# Fitting a minibinder to a DUF3310 domain-containing protein

A tryptophan offers its broad indole ring at a largely helical site on the target, a DUF3310 domain-containing protein. The site also includes a phenylalanine, tyrosines and charged side chains.

Target sequence: MTQHNDIVNHPAHYTSCKSGIECIEIAELLPFCLGNCYKYLHRAGLKGDKLTDLKKSLWYARRAYLNDEKLPEKARVRILEVATHQDSQKRDILTQLAQKPIGAFYIYLKSYVSKYEHQ

Starting minibinder, 82 residues: GALTEEELALFDQEERESFLSLIQRIRNMSREEVKAEAKEMFPDFGDLDPEEQEAFVRGLINFVRDFTPEDLELLLRAARAQ

Predicted starting complex, target first:
Amino acid sequence: MTQHNDIVNHPAHYTSCKSGIECIEIAELLPFCLGNCYKYLHRAGLKGDKLTDLKKSLWYARRAYLNDEKLPEKARVRILEVATHQDSQKRDILTQLAQKPIGAFYIYLKSYVSKYEHQ
Amino acid sequence: GALTEEELALFDQEERESFLSLIQRIRNMSREEVKAEAKEMFPDFGDLDPEEQEAFVRGLINFVRDFTPEDLELLLRAARAQ
């Protein structure tokens, strides 16, 4: 969540998901940086510029790693459920977020974003 | 620092103002004051169980603490350029 709570204060088309689990339901279970990271990963490809959202998520992933944030088990379970309803690329990213230590996820995401940008 | 000029450029004015507001409001608060402030700042905070609330508050404090005076100057300079 952000201080101004952009997720709650804006029309909620980005909250929809085929799994029936809304973005806010997962983001709110997470520590500050992980929650924002998840928000931008969810949003990427749905609103605005995808590369920009991926880069924002990467910035927050780095902050989460440096601050030793932990992914709660309740959030892990829900993220894996959401992942099964996504295209192969987003499924892989979300699965990595749910299953890897934050440092390994950060390295993975950094490589993915770099390849996406320079394909 | 927490934020380079290149990284700053990713965030729009509303997001940049959110960073400034968050830093200015809580950087001098005790942990208990931050918890009380989080209840006001984040409508969904009250829905979290106690462990989740503690993790959120800790994450928020750490996030704000990572911004150096140089990072604040960068944010302020970007606001003036708008």

All structures and binding effects here are computed, and none is measured. Each variant is made from the baseline, the best design so far, and compared with it. Its substitutions are kept only where stated. Residues belong to the binder unless labelled as the target's.

## E17R, L22I and E52D

Q: In helix 2, Glu17 has no stable contact and Leu22 touches target Phe32. Glu52 in helix 4 forms a salt bridge with target Lys74. Do E17R, L22I and E52D weaken the interaction?

A: Yes, the predicted interaction weakens. Arg17 finds no partner, Ile22 still meets target Phe32, and Asp52 touches target Pro72. The shorter acid loses the salt bridge, a possible but unisolated cause.

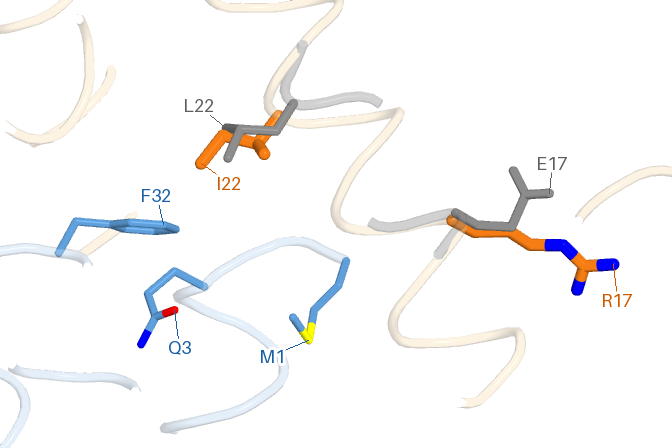
L22I and E17R with target Met1, Gln3 and Phe32, showing old side chains in gray, new ones in orange and target residues in blue. The close-ups each come from a single predicted structure, whose polar contacts are dashed; the text goes by what most predictions agree on, which may be fewer bonds.

## E7L, E15D and L48M

Q: Glu7 in helix 1 touches and hydrogen-bonds to target Trp59. Glu15 in helix 2 hydrogen-bonds to target Tyr40 and pairs with target Lys56. Loop residue Leu48 grazes target Glu28 and Leu29. What verdict would you give E7L, E15D and L48M?

A: Unfavourable; predicted binding drops sharply. The binder shifts, and Met48 meets target Glu28. Leu7 keeps the packing and Asp15 the salt bridge, but both lose their hydrogen bonds, which probably matters.

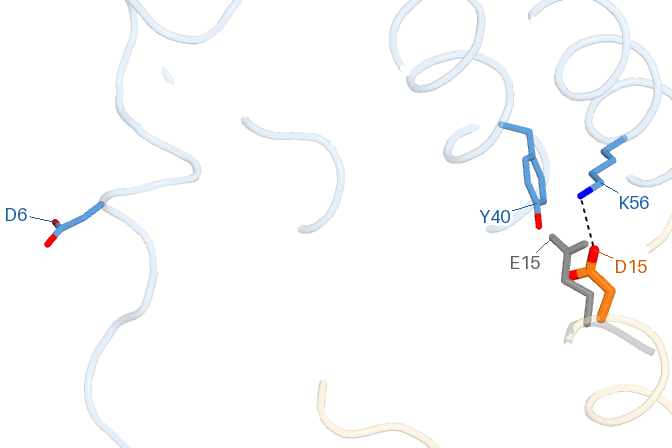
E15D with target Asp6, Tyr40 and Lys56.

## L3V

Q: Leu3, in the opening loop, rests against target Trp59. Would you expect L3V to loosen the binder's hold?

A: Yes, the modelled hold loosens. Val3 still touches the ring, though its shorter side chain may cover it less well.

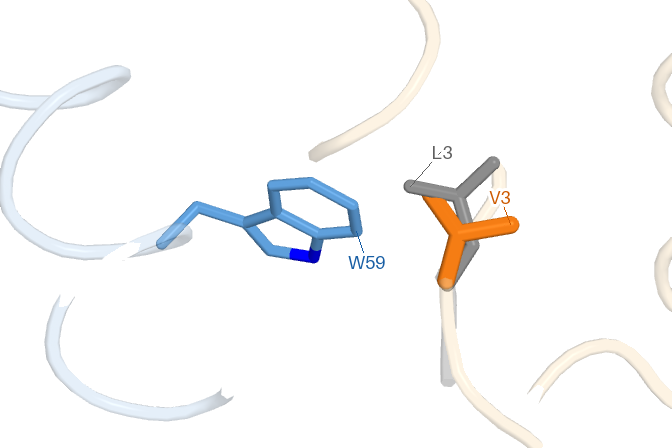
L3V with target Trp59.

## M41Q, D44E and N62F

Q: Met41 in helix 3 has no stable contact, loop residue Asp44 lies against the similarly charged target Glu28, and Asn62 in helix 4 touches target Asn67. Do M41Q, D44E and N62F make a better binder?

A: No, a far worse one is predicted. Gln41 grazes target Glu28 and Phe62 stays on target Asn67. Glu44 pairs with target Arg78 but lies against target Glu25 and Glu28. The binder shifts, and helix 4 loses contacts with target Phe32, Asn67 and Lys74, perhaps outweighing the gains.

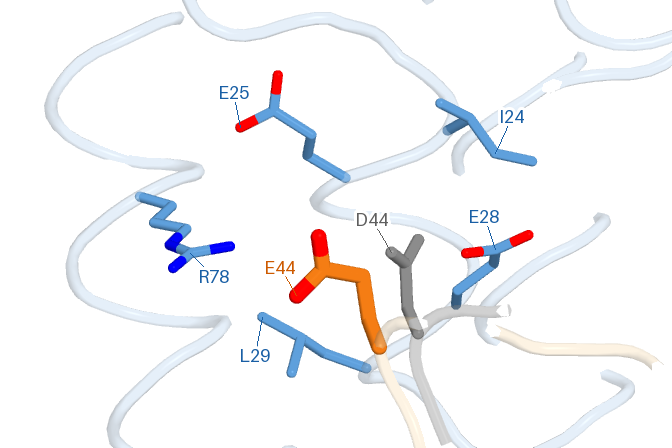
D44E with target Glu25, Glu28 and Arg78, the old binder overlaid on the new pose.

## M29A, F42Y and D44N

Q: Among the loop residues, Met29 has no stable contact, Phe42 touches target Met1 and Phe32, and Asp44 abuts target Glu28. Do M29A, F42Y and D44N strengthen the hold?

A: Yes, predicted binding strengthens, and this variant becomes the baseline. Tyr42 and Asn44 both meet target Glu28, Asn44 with a hydrogen bond. Met41 now reaches target Phe32, while Ala29 stays free. Replacing charge repulsion with a hydrogen bond plausibly helps, although no substitution is tested alone.

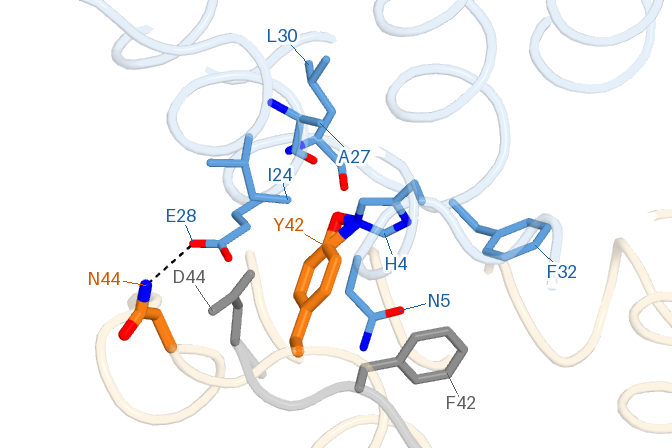
F42Y and D44N with target Ile24, Ala27, Glu28 and Phe32.

## M41S

Q: Met41 now lies against target Phe32. Does M41S weaken the interaction?

A: Yes, the computed interaction weakens. The binder moves, and Ser41 only brushes target Val8. Serine is probably too small and polar to replace methionine's packing, despite a new hydrogen bond from Asn44 to the backbone of target Glu25.

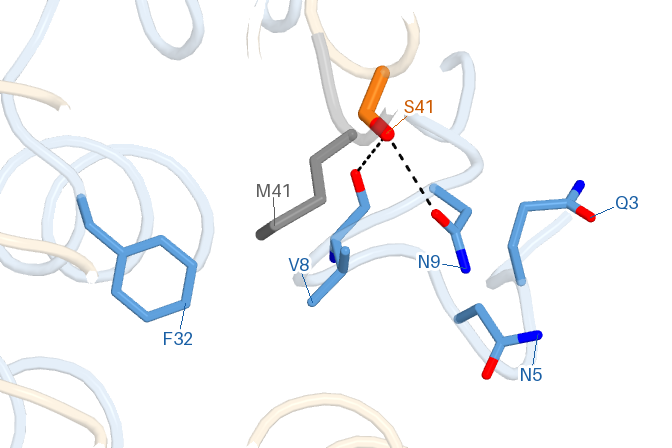
M41S with target Val8 and Phe32.

## S18L

Q: Ser18 in helix 2 has no lasting target contact. What verdict would you give S18L?

A: Neutral; predicted binding is about flat, so the baseline stands. Leu18 merely skims target Phe32, apparently burying too little surface to matter.

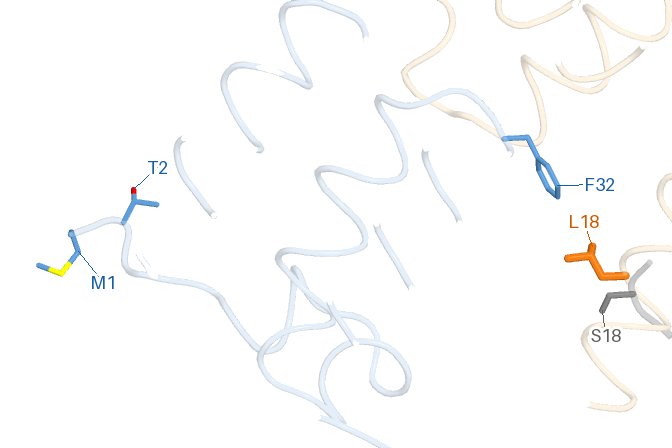
S18L with target Met1, Thr2 and Phe32.

## E15R, S18L and L60V

Q: Glu15 engages target Tyr40 and Lys56, Ser18 is free, and Leu60 in helix 4 touches target Phe32. Would you expect E15R, S18L and L60V to loosen the hold?

A: Yes, the predicted hold loosens greatly, and no reliable arrangement emerges. Since S18L alone is neutral, suspicion falls on Arg15 repelling target Lys56, on the smaller Val60, or both.

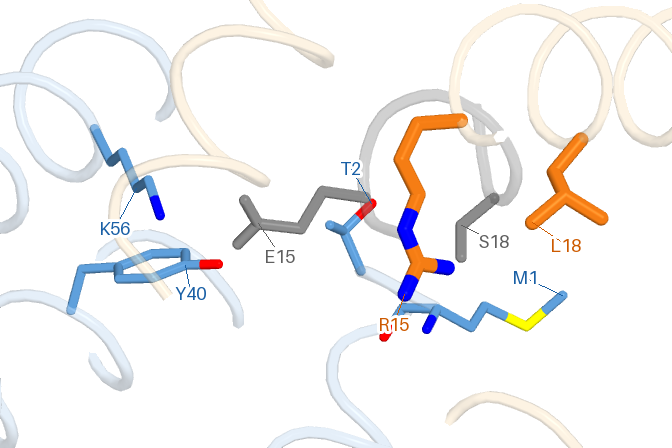
E15R and S18L overlaid on the earlier pose, with target Tyr40 and Lys56.

## E7D, E15K and E40F

Q: In this baseline Glu7 rests on target Trp59, Glu15 bonds to target Tyr40 and Lys56, and Glu40 in helix 3 has no stable contact. Do E7D, E15K and E40F make a better binder?

A: No, a much worse one in the prediction. Asp7 keeps its contact and Phe40 finds none. The binder shifts, and Lys15 only grazes target Tyr60. Reversing the charge opposite target Lys56 is a likely contributor.

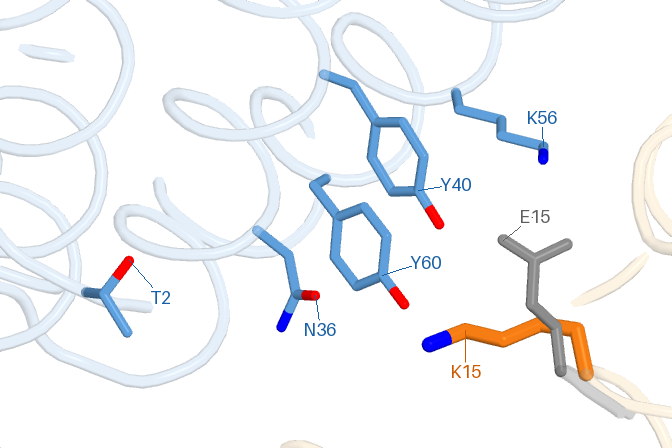
E15K with target Tyr40, Lys56 and Tyr60.

## E7Q, E14Q and N62D

Q: Glu7 touches target Trp59, Glu14 in helix 2 has no regular partner, and Asn62 meets target Asn67. Do E7Q, E14Q and N62D strengthen the hold?

A: No, predicted binding gets much weaker. Gln7 keeps its contact, but Asp62 scarcely reaches target Asn67. The binder moves, parting Ala2 and Phe19 from target Trp59 and Phe63 from target Tyr60. These losses may explain the drop, but their trigger is unclear.

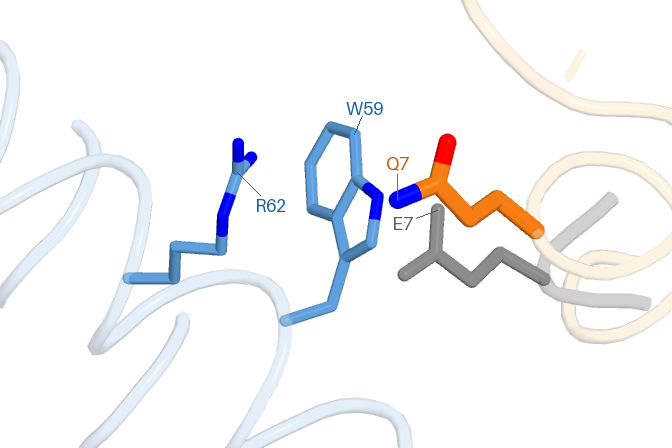
E7Q with target Trp59 and Arg62.

## F11L, Y42N and F56V

Q: Loop residue Phe11 nestles against target Lys56, Trp59 and Tyr60. Tyr42 touches target Glu28, and Phe56 in helix 4 covers target Pro31 and Phe32. Do F11L, Y42N and F56V weaken the interaction?

A: Yes, the modelled interaction weakens greatly. In a shifted pose, Asn42 keeps its partner, but Leu11 loses all stable contact and Val56 retains only target Pro31. Smaller side chains probably cannot span the surfaces the rings cover.

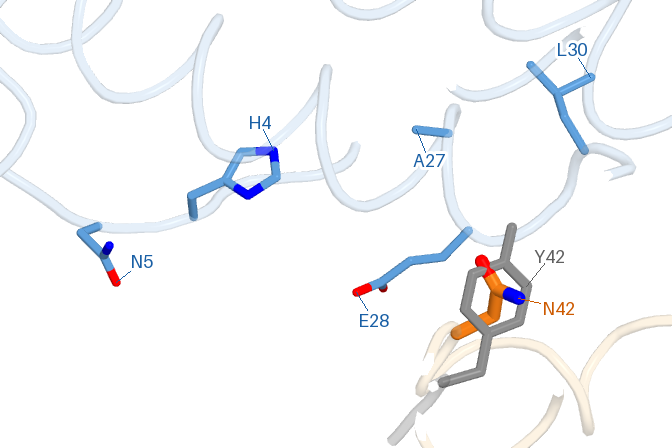
Y42N with target Ala27, Glu28 and Leu30.

## L10P, F11A and F56A

Q: Leu10 in helix 1 touches target Lys55, while Phe11 and Phe56 sit on the patches around target Trp59 and Phe32, respectively. What verdict would you give L10P, F11A and F56A?

A: Unfavourable; predicted binding falls steeply, with no dependable pose. Alanine removes both rings and proline may distort the helix, but these effects cannot be separated.

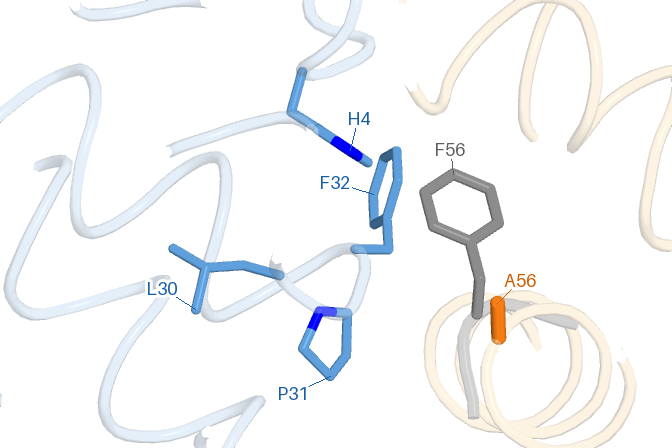
F56A overlaid on the earlier pose, with target Pro31 and Phe32.

## L3E

Q: Leu3 lies on target Trp59. Would you expect L3E to loosen the hold?

A: Yes, the computed hold loosens. Glu3 touches and hydrogen-bonds to target Trp59 and forms a salt bridge with target Arg63. However, Ala2 loses its backbone hydrogen bond, and Phe63 and Asp66 lose some packing. With L3V, this suggests that leucine's shape fits best among those tried.

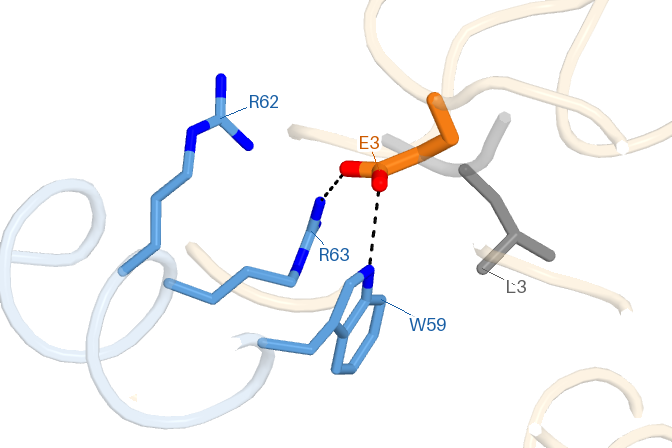
L3E with target Trp59, Arg62 and Arg63.

## E7F

Q: Glu7 leans on target Trp59. Does E7F make a better binder?

A: No, a far worse one is predicted. Phe7 still meets the indole, but the binder shifts and Glu15 loses its hydrogen bond to target Tyr40. The bulky ring may push nearby contacts out of alignment.

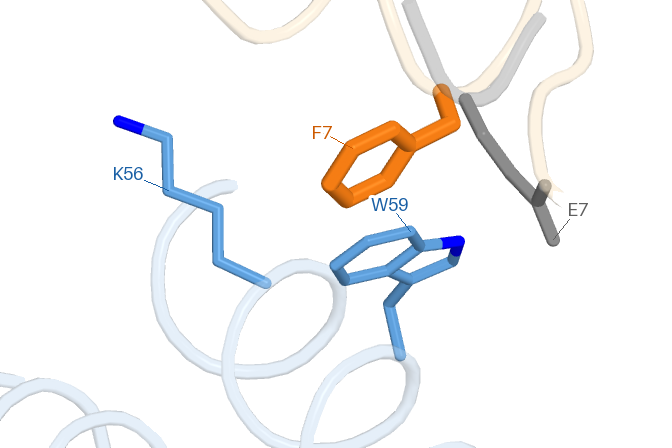
E7F with target Lys56 and Trp59.

## E15Y

Q: Glu15 links target Tyr40 and Lys56. Does E15Y strengthen the hold?

A: No, predicted binding gets far weaker, and the binder cannot be placed reliably. This lone substitution isolates the position's importance: bulky, neutral tyrosine presumably cannot reproduce the carboxylate's salt bridge and hydrogen bond.

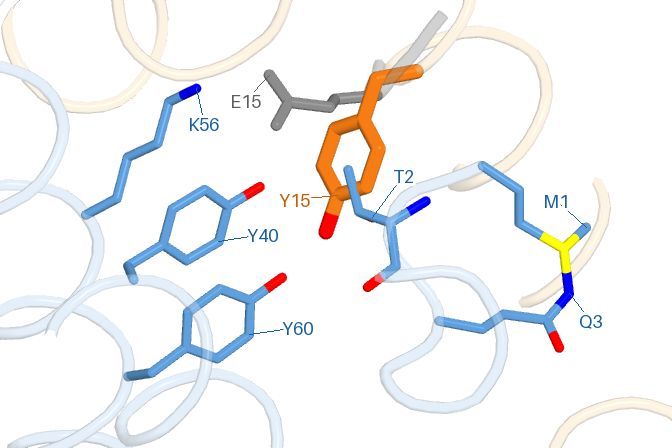
E15Y overlaid on the earlier pose, with target Tyr40, Lys56 and Tyr60.

## E15M, E40D and F67H

Q: Glu15 bonds to target Tyr40 and Lys56, Glu40 is free, and loop residue Phe67 touches target Trp59. Do E15M, E40D and F67H weaken the interaction?

A: Yes, the predicted interaction weakens severely. Met15 lies against target Tyr40, Lys56 and Tyr60, while Asp40 and His67 have no stable contact. As the binder shifts, Asp12 and Glu14 take over Glu15's polar partners, but Ala2 and Leu3 leave target Trp59. The replacement bonds apparently cannot compensate.

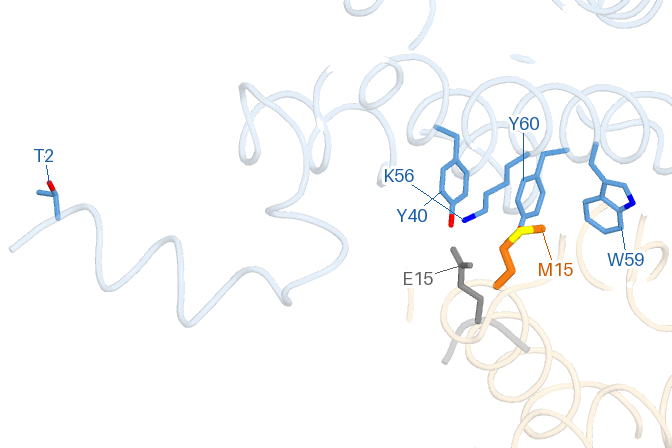
E15M with target Tyr40, Lys56, Trp59 and Tyr60.

## L3M, F19Y and Y42F

Q: Leu3 touches target Trp59, Phe19 in helix 2 meets target Trp59 and Tyr60, and Tyr42 rests on target Glu28. What verdict would you give L3M, F19Y and Y42F?

A: Unfavourable; computed binding goes far down. Met3 keeps its contact. Tyr19 touches target Ile7 and hydrogen-bonds to target Tyr60 but leaves the tryptophan. Phe42 turns to target Val8, and Met41 loses target Phe32. Adding or removing a hydroxyl may redirect a whole ring.

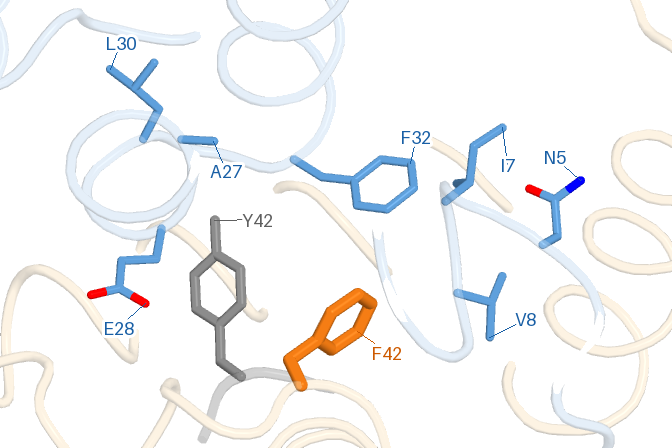
Y42F with target Val8, Glu28 and Phe32.

## A2M, E40D and F67L

Q: Ala2, in the opening loop, makes a backbone hydrogen bond to target Trp59, which Phe67 also touches. Glu40 is free. Would you expect A2M, E40D and F67L to loosen the hold?

A: Yes, the modelled hold loosens greatly. The binder shifts, and Met2 trades the hydrogen bond for packing against target Trp59 and Arg63. Neither Asp40 nor Leu67 makes stable contact. Disturbing the tryptophan's surroundings is a plausible cause.

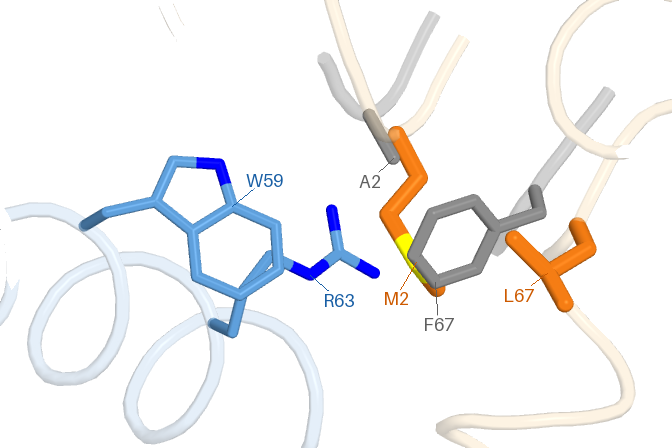
A2M and F67L with target Trp59 and Arg63.

## G59S

Q: Gly59 in helix 4 just brushes target Phe32 and Glu69. Does G59S make a better binder?

A: Yes, it is predicted to, and the variant becomes the baseline. Ser59 fits against target Pro31, Phe32 and Glu69 and hydrogen-bonds to the backbone of target Phe32. Tyr42 also reaches target Ile24. Serine seems to fill a small gap while supplying a polar partner.

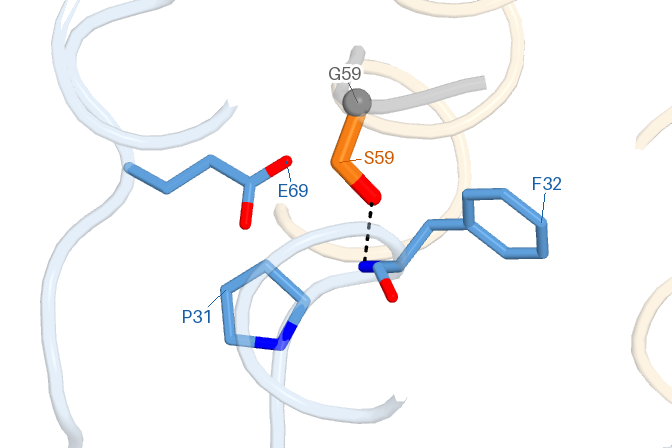
G59S with target Pro31, Phe32 and Glu69.

## What this target wants

The best design carries M29A, F42Y, D44N and G59S. It is predicted to bind far better than the start, with a confidently modelled interface.

Final sequence: GALTEEELALFDQEERESFLSLIQRIRNASREEVKAEAKEMYPNFGDLDPEEQEAFVRSLINFVRDFTPEDLELLLRAARAQ

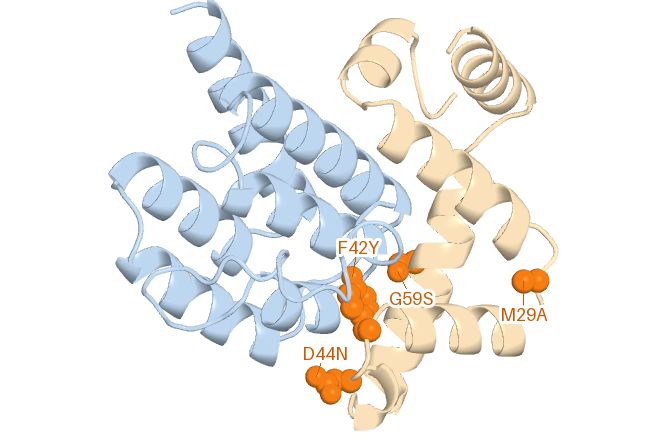
The final complex, with the target pale blue, the binder pale orange and side chains differing from the start as orange spheres.

The predictions favor enclosing target Trp59 with the aromatic Phe11, Phe19, Phe63 and Phe67, alongside Leu3, Glu7 and the Ala2 backbone. Around target Phe32 they favor hydrophobic Leu22, Met41, Phe56 and Leu60, plus a small hydrogen-bonding serine at binder position 59.

They also favor glutamate at binder position 15, facing target Tyr40 and Lys56, since every variant replacing it fares far worse. Near target Glu28 they favor the neutral, polar Tyr42 and Asn44, though that evidence comes from combined substitutions.

The predictions argue against shrinking the packing residues, placing a bulky ring at binder position 7, or putting an acid at position 3 and probably at position 44. A new salt bridge or hydrogen bond is not expected to help if it displaces the contacts around the target's aromatic residues.